# Fitting a nanobody to a bacterial lipoprotein

This site poses a problem of mixed chemistry. Its strands and loops set acidic and amide groups, which need polar partners once buried, beside aromatic and aliphatic surfaces that reward close packing. The target is a bacterial lipoprotein, or possibly one domain of it, and the binder is a nanobody. All structures and outcomes here are computational predictions, not assay results.

Target: MLLAGCAKNNVTILNSGTNEWSQIQLNGGGQQFKIDGLKGGDSKGFSFKSKKEDGGVITGNLDGKEIKSEIGYFTPNIGNNIKIILDDQGGIEIKNLPVK

Starting nanobody: EVQLVESGGGLVQAGGSLRLSCAASGSISNAINLGWYRQAPGKQRVVVASIDSENVPGYSNSVKGRFTISRDNAKNTVYLQMNSLKPEDTAVYYCWLYGPGRKKYWGQGTQVTVSS

Predicted structure:
Amino acid sequence: MLLAGCAKNNVTILNSGTNEWSQIQLNGGGQQFKIDGLKGGDSKGFSFKSKKEDGGVITGNLDGKEIKSEIGYFTPNIGNNIKIILDDQGGIEIKNLPVK
Amino acid sequence: EVQLVESGGGLVQAGGSLRLSCAASGSISNAINLGWYRQAPGKQRVVVASIDSENVPGYSNSVKGRFTISRDNAKNTVYLQMNSLKPEDTAVYYCWLYGPGRKKYWGQGTQVTVSS
């Protein structure tokens, strides 16, 4: 994979609820990111290039339960702009936004 | 299980246009990602266009501004409008679907040949 052909991804994780999510792990495109805790109202963003093709996954813990969601498909040639919205009911909403 | 069948390929002169279609044997409404890949002779198969569940398209730099991907969920069909074709666009074009459970489906491919 040549660096000139790699497109940039932006992924933002927002806790829209009041309860803390913990042990958040984001995997996609051969990259991995972790958040130990994300308090209600807080957000965290990641900007990265995919190293390979891979289906994306987020996992996290809310009130002792592990919750998992697929978040799309990552390729080196096409960038993604993704907002992931966590709530107090264990919901994970994935919003795909236009790439600027 | 989803089967994908491409159509619309052919021979075209540089500067011309083609529209590819990909008919799915089942619903595409819950697909996580749909796309078009191409493989030129002696090259790796690479993605050129994709479209997600919210109809947000993405394009590789090599086709951006010339190709347009779209989908029609009612017809279970994905399209690729290819304008301003160049000889380097010559390839077998494959439809691709990524579904829940990390399931991947490929079409058989359709040949696009762009003559100078």
């Amino acid at each position: 994979m040549l660096l000139a052909g790699c497109a940039k991804n932006n992924v933002t994780i927002l806790n829209s609820g009041t309860n803390e999510w913990s042990q958040i792990q984001l995997n996609g495109g051969g990259q991995q990111f972790k958040i130990d805790g994300l308090k209600g109202g807080d957000s965290k963003g990641f900007s990265f290039k995919s190293k390979k093709e891979d289906g994306g996954v987020i996992t996290g813990n809310l009130d002792g339960k592990e919750i998992k969601s697929e978040i799309g498909y990552f390729t080196p040639n096409i960038g993604n702009n993704i907002k992931i919205i966590l709530d107090d009911q264990g919901g994970i909403e994935i919003k795909n936004l236009p790439v600027k | 299980e989803v089967q994908l069948v491409e159509s619309g390929g052919g021979l075209v002169q540089a500067g011309g246009s083609l529209r590819l279609s990909c008919a799915a044997s089942g619903s595409i409404s819950n697909a996580i990602n749909l796309g078009w890949y191409r493989q030129a002779p002696g090259k790796q198969r690479v993605v050129v266009a994709s479209i997600d569940s919210e109809n947000v398209p993405g394009y590789s730099n090599s086709v951006k501004g010339r190709f347009t991907i779209s989908r029609d969920n009612a017809k279970n069909t994905v399209y690729l409008q290819m304008n301003s074709l160049k000889p380097e666009d010559t390839a077998v074009y494959y439809c691709w679907l990524y579904g829940p459970g990390r399931k991947k489906y490929w079409g058989q491919g359709t040949q696009v040949t762009v003559s100078s």

Numbering is sequential along each chain, not an antibody scheme. Every edit is to the binder, and each variant is compared with the working design, the best so far.

## The CDR2 and CDR3 contact patches

Problem: What happens with S53A in CDR2 and R102P in CDR3?

Solution: The variant underperforms in silico. Binder S53 grazes target N96, while alanine makes no steady contact. Binder R102 hydrogen-bonds to the backbone of target G55, while proline only brushes target E70. Both edits remove polar groups, and either could be responsible.

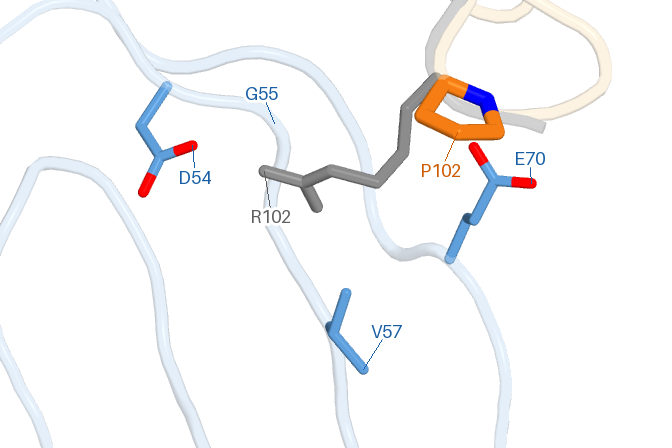
R102P near target D54, G55, V57 and E70, with the old side chain gray, the new one orange and target residues blue. These views use one predicted model apiece and draw its polar contacts as dashes; the discussion ignores those that don't recur across predictions.

Problem: How do V56I in CDR2 and W96Y in CDR3 fare?

Solution: They are expected to reduce affinity. Isoleucine keeps valine's contact with target N96 but trades target L97 for P98. Tyrosine, like tryptophan, packs against target Y73, and adds a hydrogen bond to it. However, binder framework residue V47 loses its backbone hydrogen bond to target N77, which may outweigh that gain.

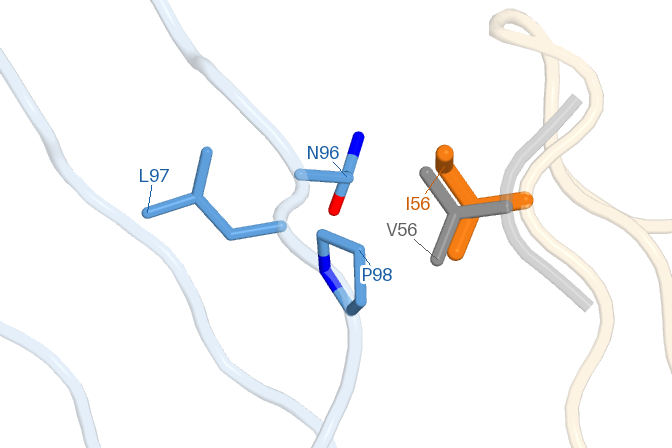
V56I beside target N96, L97 and P98.

Problem: What follows from Y98G and K104N, both in CDR3?

Solution: The pair is computed to be strongly unfavorable, with no reliable binding pose. In the working design, binder Y98 rests against target G55 and Y73, and binder K104 lightly touches that same tyrosine. Removing the ring and shortening the lysine plausibly strips this patch of cover.

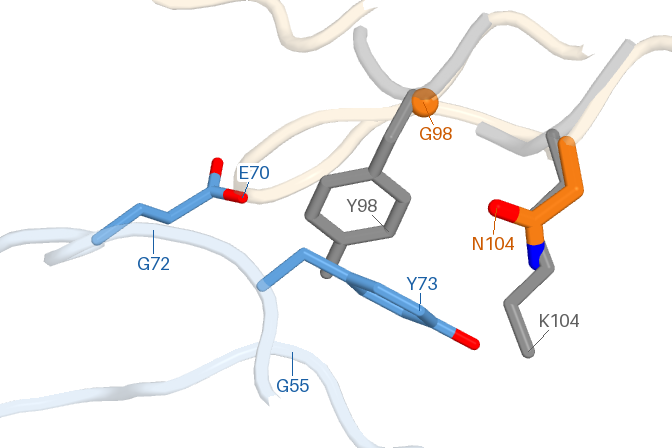
Y98G and K104N laid onto the working design's pose, near target G55, E70, G72 and Y73.

Problem: What about G101Y with K104D, also in CDR3?

Solution: This variant underperforms badly in silico and cannot be placed with confidence. Binder G101 normally hydrogen-bonds through its backbone to target E70. A bulky ring may distort the loop, while aspartate reverses the charge of binder K104, near target Y73.

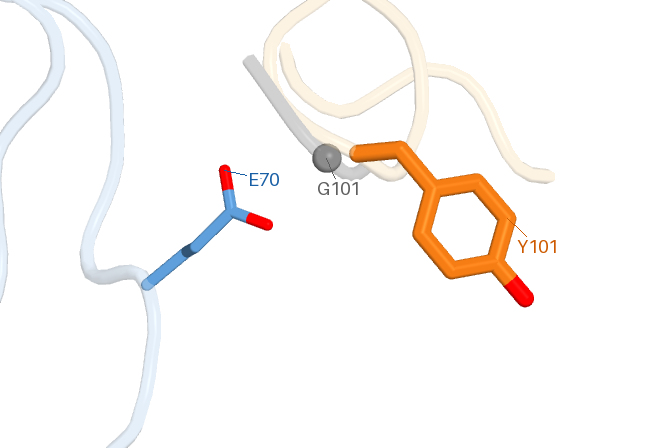
G101Y laid onto the working design's pose, near target E70.

Problem: What do two aromatic edits in CDR2, E54Y and Y59W, do?

Solution: Affinity is expected to fall. Binder E54 only skims target I94 and N96, whereas tyrosine packs against I94 and hydrogen-bonds to its backbone. Tryptophan at binder position 59 stays as marginal to target N77 and I78 as tyrosine was. Binder V47 again loses its backbone bond to target N77, so the local gain may carry a cost elsewhere.

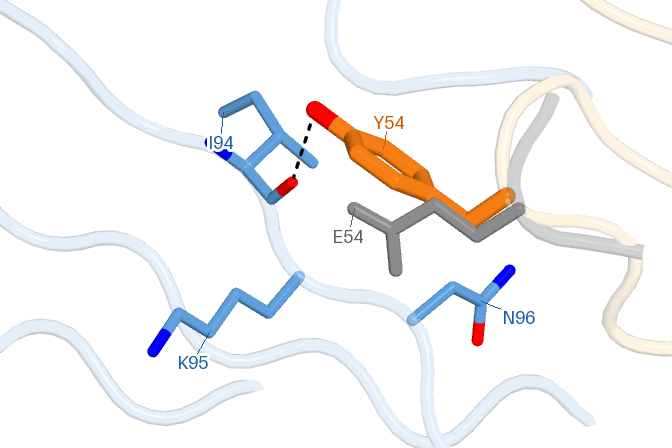
E54Y beside target I94, K95 and N96.

## CDR1 and the margins of the interface

Problem: How does the design respond to N30S in CDR1 and N55D in CDR2?

Solution: The pair is computed to be about neutral. Neither position holds a steady target contact before or after, which probably explains the tolerance. The working design stands.

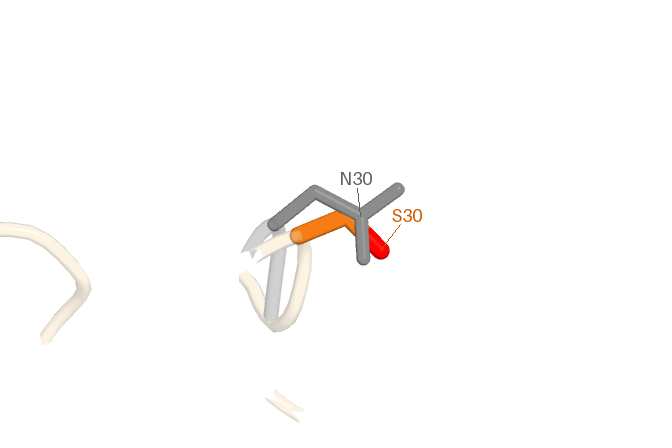
N30S, with no target residue close enough to be drawn.

Problem: What results from N33F in CDR1 and G101A in CDR3?

Solution: The variant performs about equally in silico and is not adopted. Phenylalanine keeps asparagine's packing against target Y73 and also reaches target T75. Alanine gives up glycine's backbone bond to target E70, and binder R102 loses its bond to target G55. Extra packing may offset these losses, or the two bonds may be worth little.

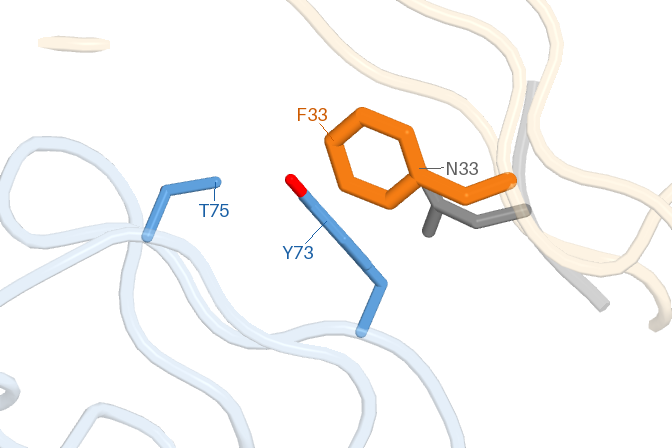
N33F beside target Y73 and T75.

Problem: How do G58F in CDR2 and P100V in CDR3 compare?

Solution: They are expected to reduce affinity sharply, and no trustworthy pose emerges. Binder G58 and P100 only graze target I78 and E70, respectively, so lost contacts explain little. Glycine and proline have unusual backbone preferences, and replacing them may reshape the loops.

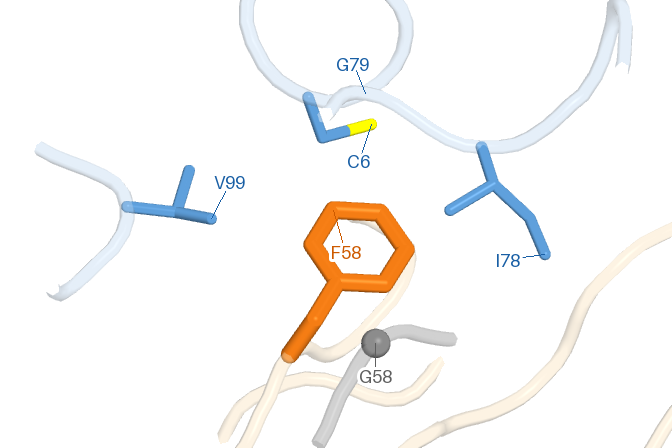
G58F near target C6, I78, G79 and V99.

Problem: What is the effect of G101R with K104N in CDR3?

Solution: The combination is computed to be highly unfavorable and lacks a dependable pose. Arginine could in principle pair with target E70, but it may disturb the backbone through which binder G101 bonds to that residue. Binder K104, near target Y73, changes too, so the blame cannot be divided.

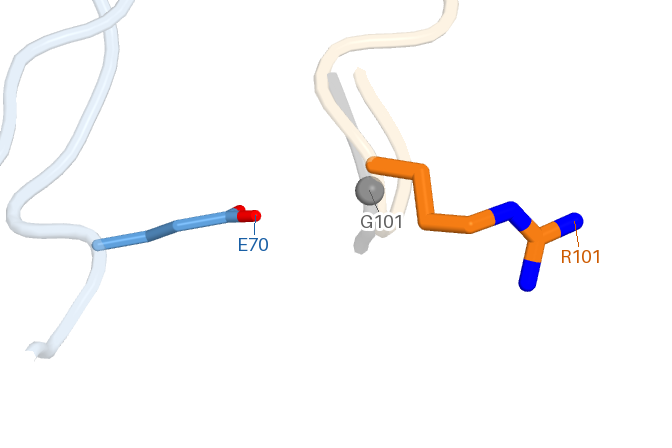
G101R near target E70.

Problem: What comes of S50G in CDR2 and Y98M in CDR3?

Solution: The variant underperforms by a wide margin in silico, with its placement uncertain. Binder S50 has only a glancing contact with target I78. Methionine is hydrophobic but lacks the flat ring that binder Y98 lays against target G55 and Y73. Shape may matter here, though the new glycine could also loosen CDR2.

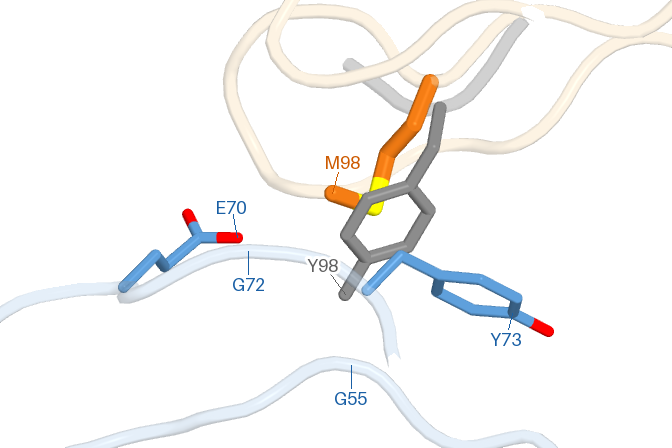
Y98M laid onto the working design's pose, near target G55, E70, G72 and Y73.

Problem: How does CDR1 take N30S together with N33Q?

Solution: The pair is computed to be unfavorable. Binder position 30 still has no steady contact. Binder N33 packs against target Y73, but the longer glutamine merely brushes target Y73 and N80. Since N30S appeared in a neutral variant, this looser fit is the likelier cause.

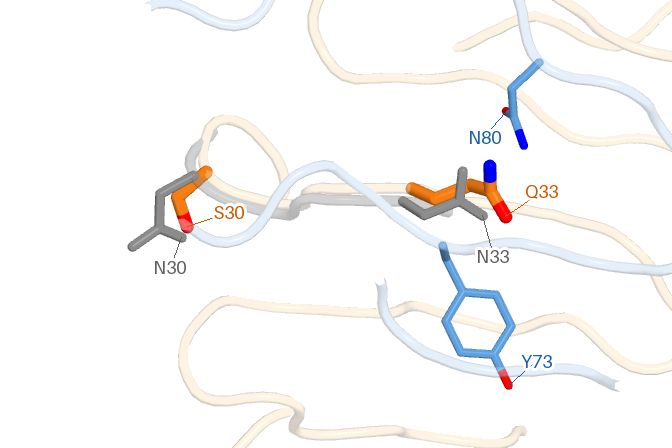
N33Q and N30S, with target Y73 and N80.

## CDR2 along target residues 94 to 98, paired with CDR3

Problem: What happens when CDR2 carries S53T and V56P?

Solution: A large drop in affinity is expected, and the pose is unresolved. Binder S53 lies at the edge of target N96, and binder V56 packs against target N96 and L97. Proline restricts the backbone and threonine adds a branch, so either might bend CDR2 away.

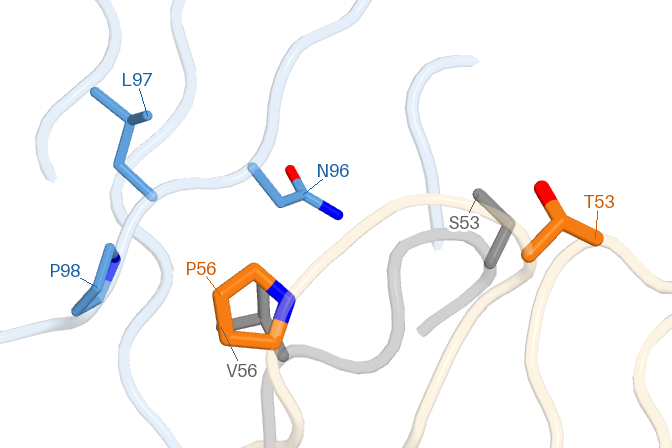
V56P and S53T near target N96, L97 and P98.

Problem: How do two arginines fare, V56R in CDR2 and Y98R in CDR3?

Solution: They underperform severely in silico, leaving no credible pose. Binder V56 packs against target N96 and L97, and binder Y98 against target G55 and Y73. Long, charged side chains probably suit one or both of these uncharged patches poorly.

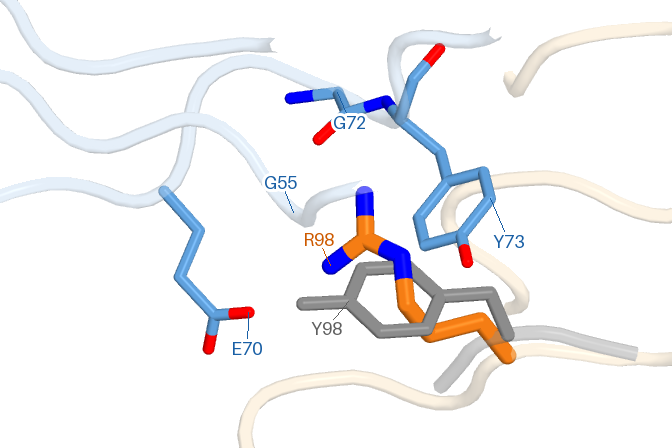
Y98R laid onto the working design's pose, near target G55, E70, G72 and Y73.

Problem: What does S53A in CDR2 do alongside R102F in CDR3?

Solution: This pairing is expected to reduce affinity. Phenylalanine exchanges arginine's bond to target G55 for packing against target V57 and E70. Alanine again loses serine's light touch on target N96. Both variants with S53A fall behind, which casts suspicion on it without isolating it.

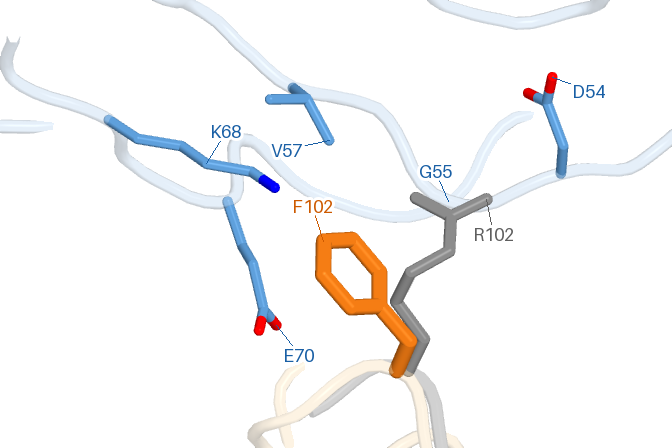
R102F near target D54, G55, V57, K68 and E70.

Problem: What follows from E54D in CDR2 with R102P in CDR3?

Solution: The variant outperforms in silico and becomes the working design. Where glutamate skimmed target I94 and N96, the shorter aspartate packs against N96 and hydrogen-bonds to both its side chain and its backbone. Proline again gives up the bond to target G55 and only brushes target E70. The aspartate is the likelier source of the gain, although it is never tested alone.

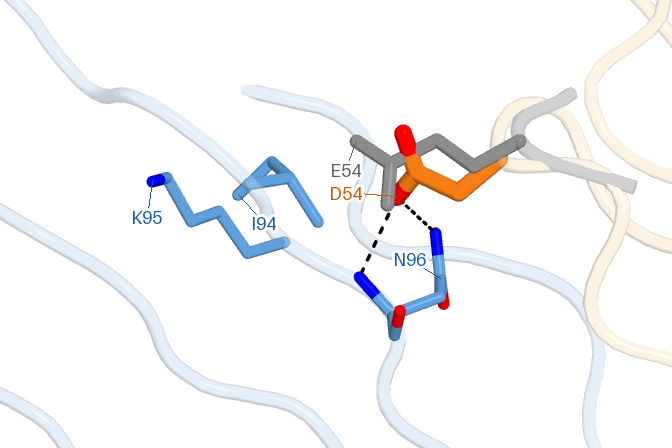
E54D beside target I94, K95 and N96.

Problem: With E54D and R102P in place, what do D52N and V56L do in CDR2?

Solution: They are expected to enhance affinity, and both are carried forward. Asparagine keeps aspartate's packing against target N96 while removing a negative charge close to binder D54. Leucine keeps valine's contacts with target N96 and L97 and adds target P98. Less repulsion, broader packing or both may explain the gain.

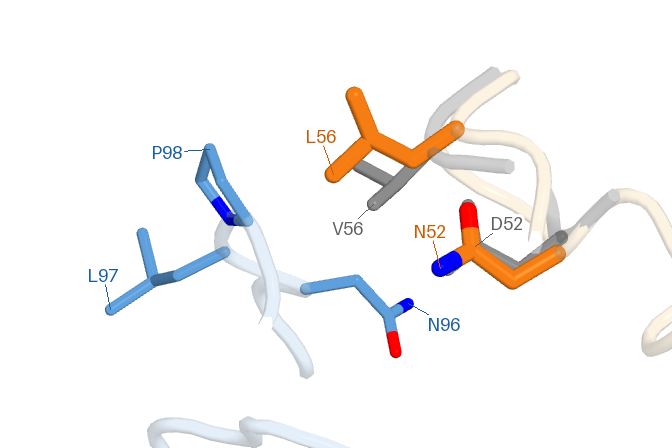
V56L and D52N beside target N96, L97 and P98.

Problem: How does this working design respond to W96Y and Y98V in CDR3?

Solution: The edits are computed to be strongly unfavorable, and no convincing pose remains. Binder W96 and Y98 both pack against target Y73, with Y98 also covering target G55. Shrinking both side chains probably leaves too little surface against this patch.

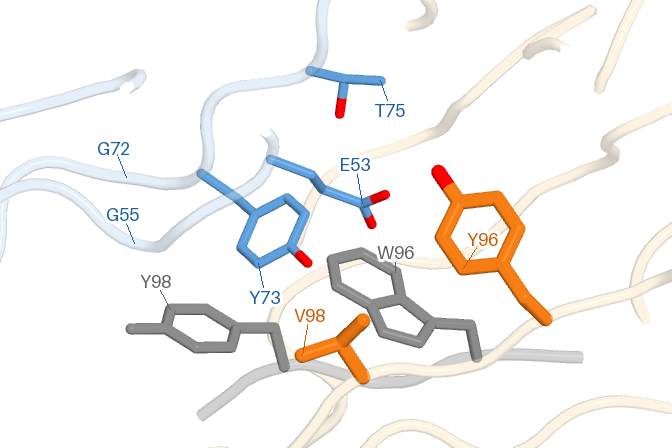
Y98V and W96Y laid onto the working design's pose, near target E53, G55, G72, Y73 and T75.

## The assembled interface

The best design carries D52N, E54D, V56L and R102P. It far outperforms the starting nanobody in silico, and its interface is predicted with confidence.

Final nanobody: EVQLVESGGGLVQAGGSLRLSCAASGSISNAINLGWYRQAPGKQRVVVASINSDNLPGYSNSVKGRFTISRDNAKNTVYLQMNSLKPEDTAVYYCWLYGPGPKKYWGQGTQVTVSS

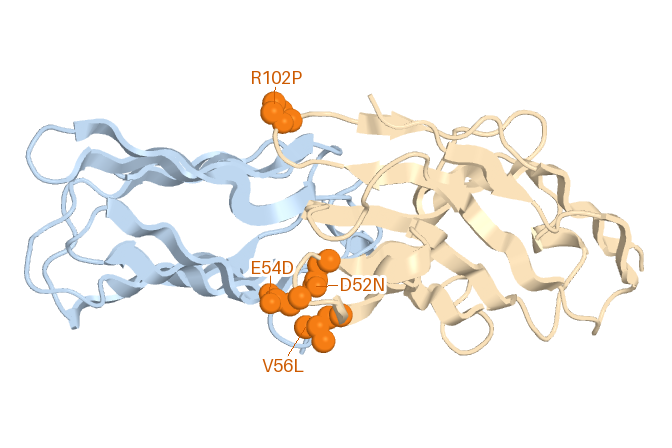
The final complex, with the target pale blue, the binder pale orange and the side chains that differ from the start as orange spheres.

## What this target wants

The predictions favor small polar side chains around target N96: binder N52 packs against it, while binder S53 and D54 supply hydrogen bonds. Next door, they favor leucine at binder position 56, spanning target N96, L97 and P98.

At target Y73, they favor the aromatic pair of binder W96 and Y98, flanked by binder N33 and K104. Every variant replacing binder Y98 or K104 is computed to be far worse, though each carries a second edit. Binder I32 covers target E70 and G72. In the framework, binder Y37 hydrogen-bonds to target E53, and binder V47 packs against target T75 and I78 while bonding through its backbone to target N77.

Binder positions 30 and 55 appear tolerant, and arginine is dispensable at binder position 102. With the same caution about paired edits, the predictions favor avoiding alanine at binder position 53, proline or arginine at 56, bulky residues at 58 or 101, and new contacts that cost the framework its backbone bond to the target.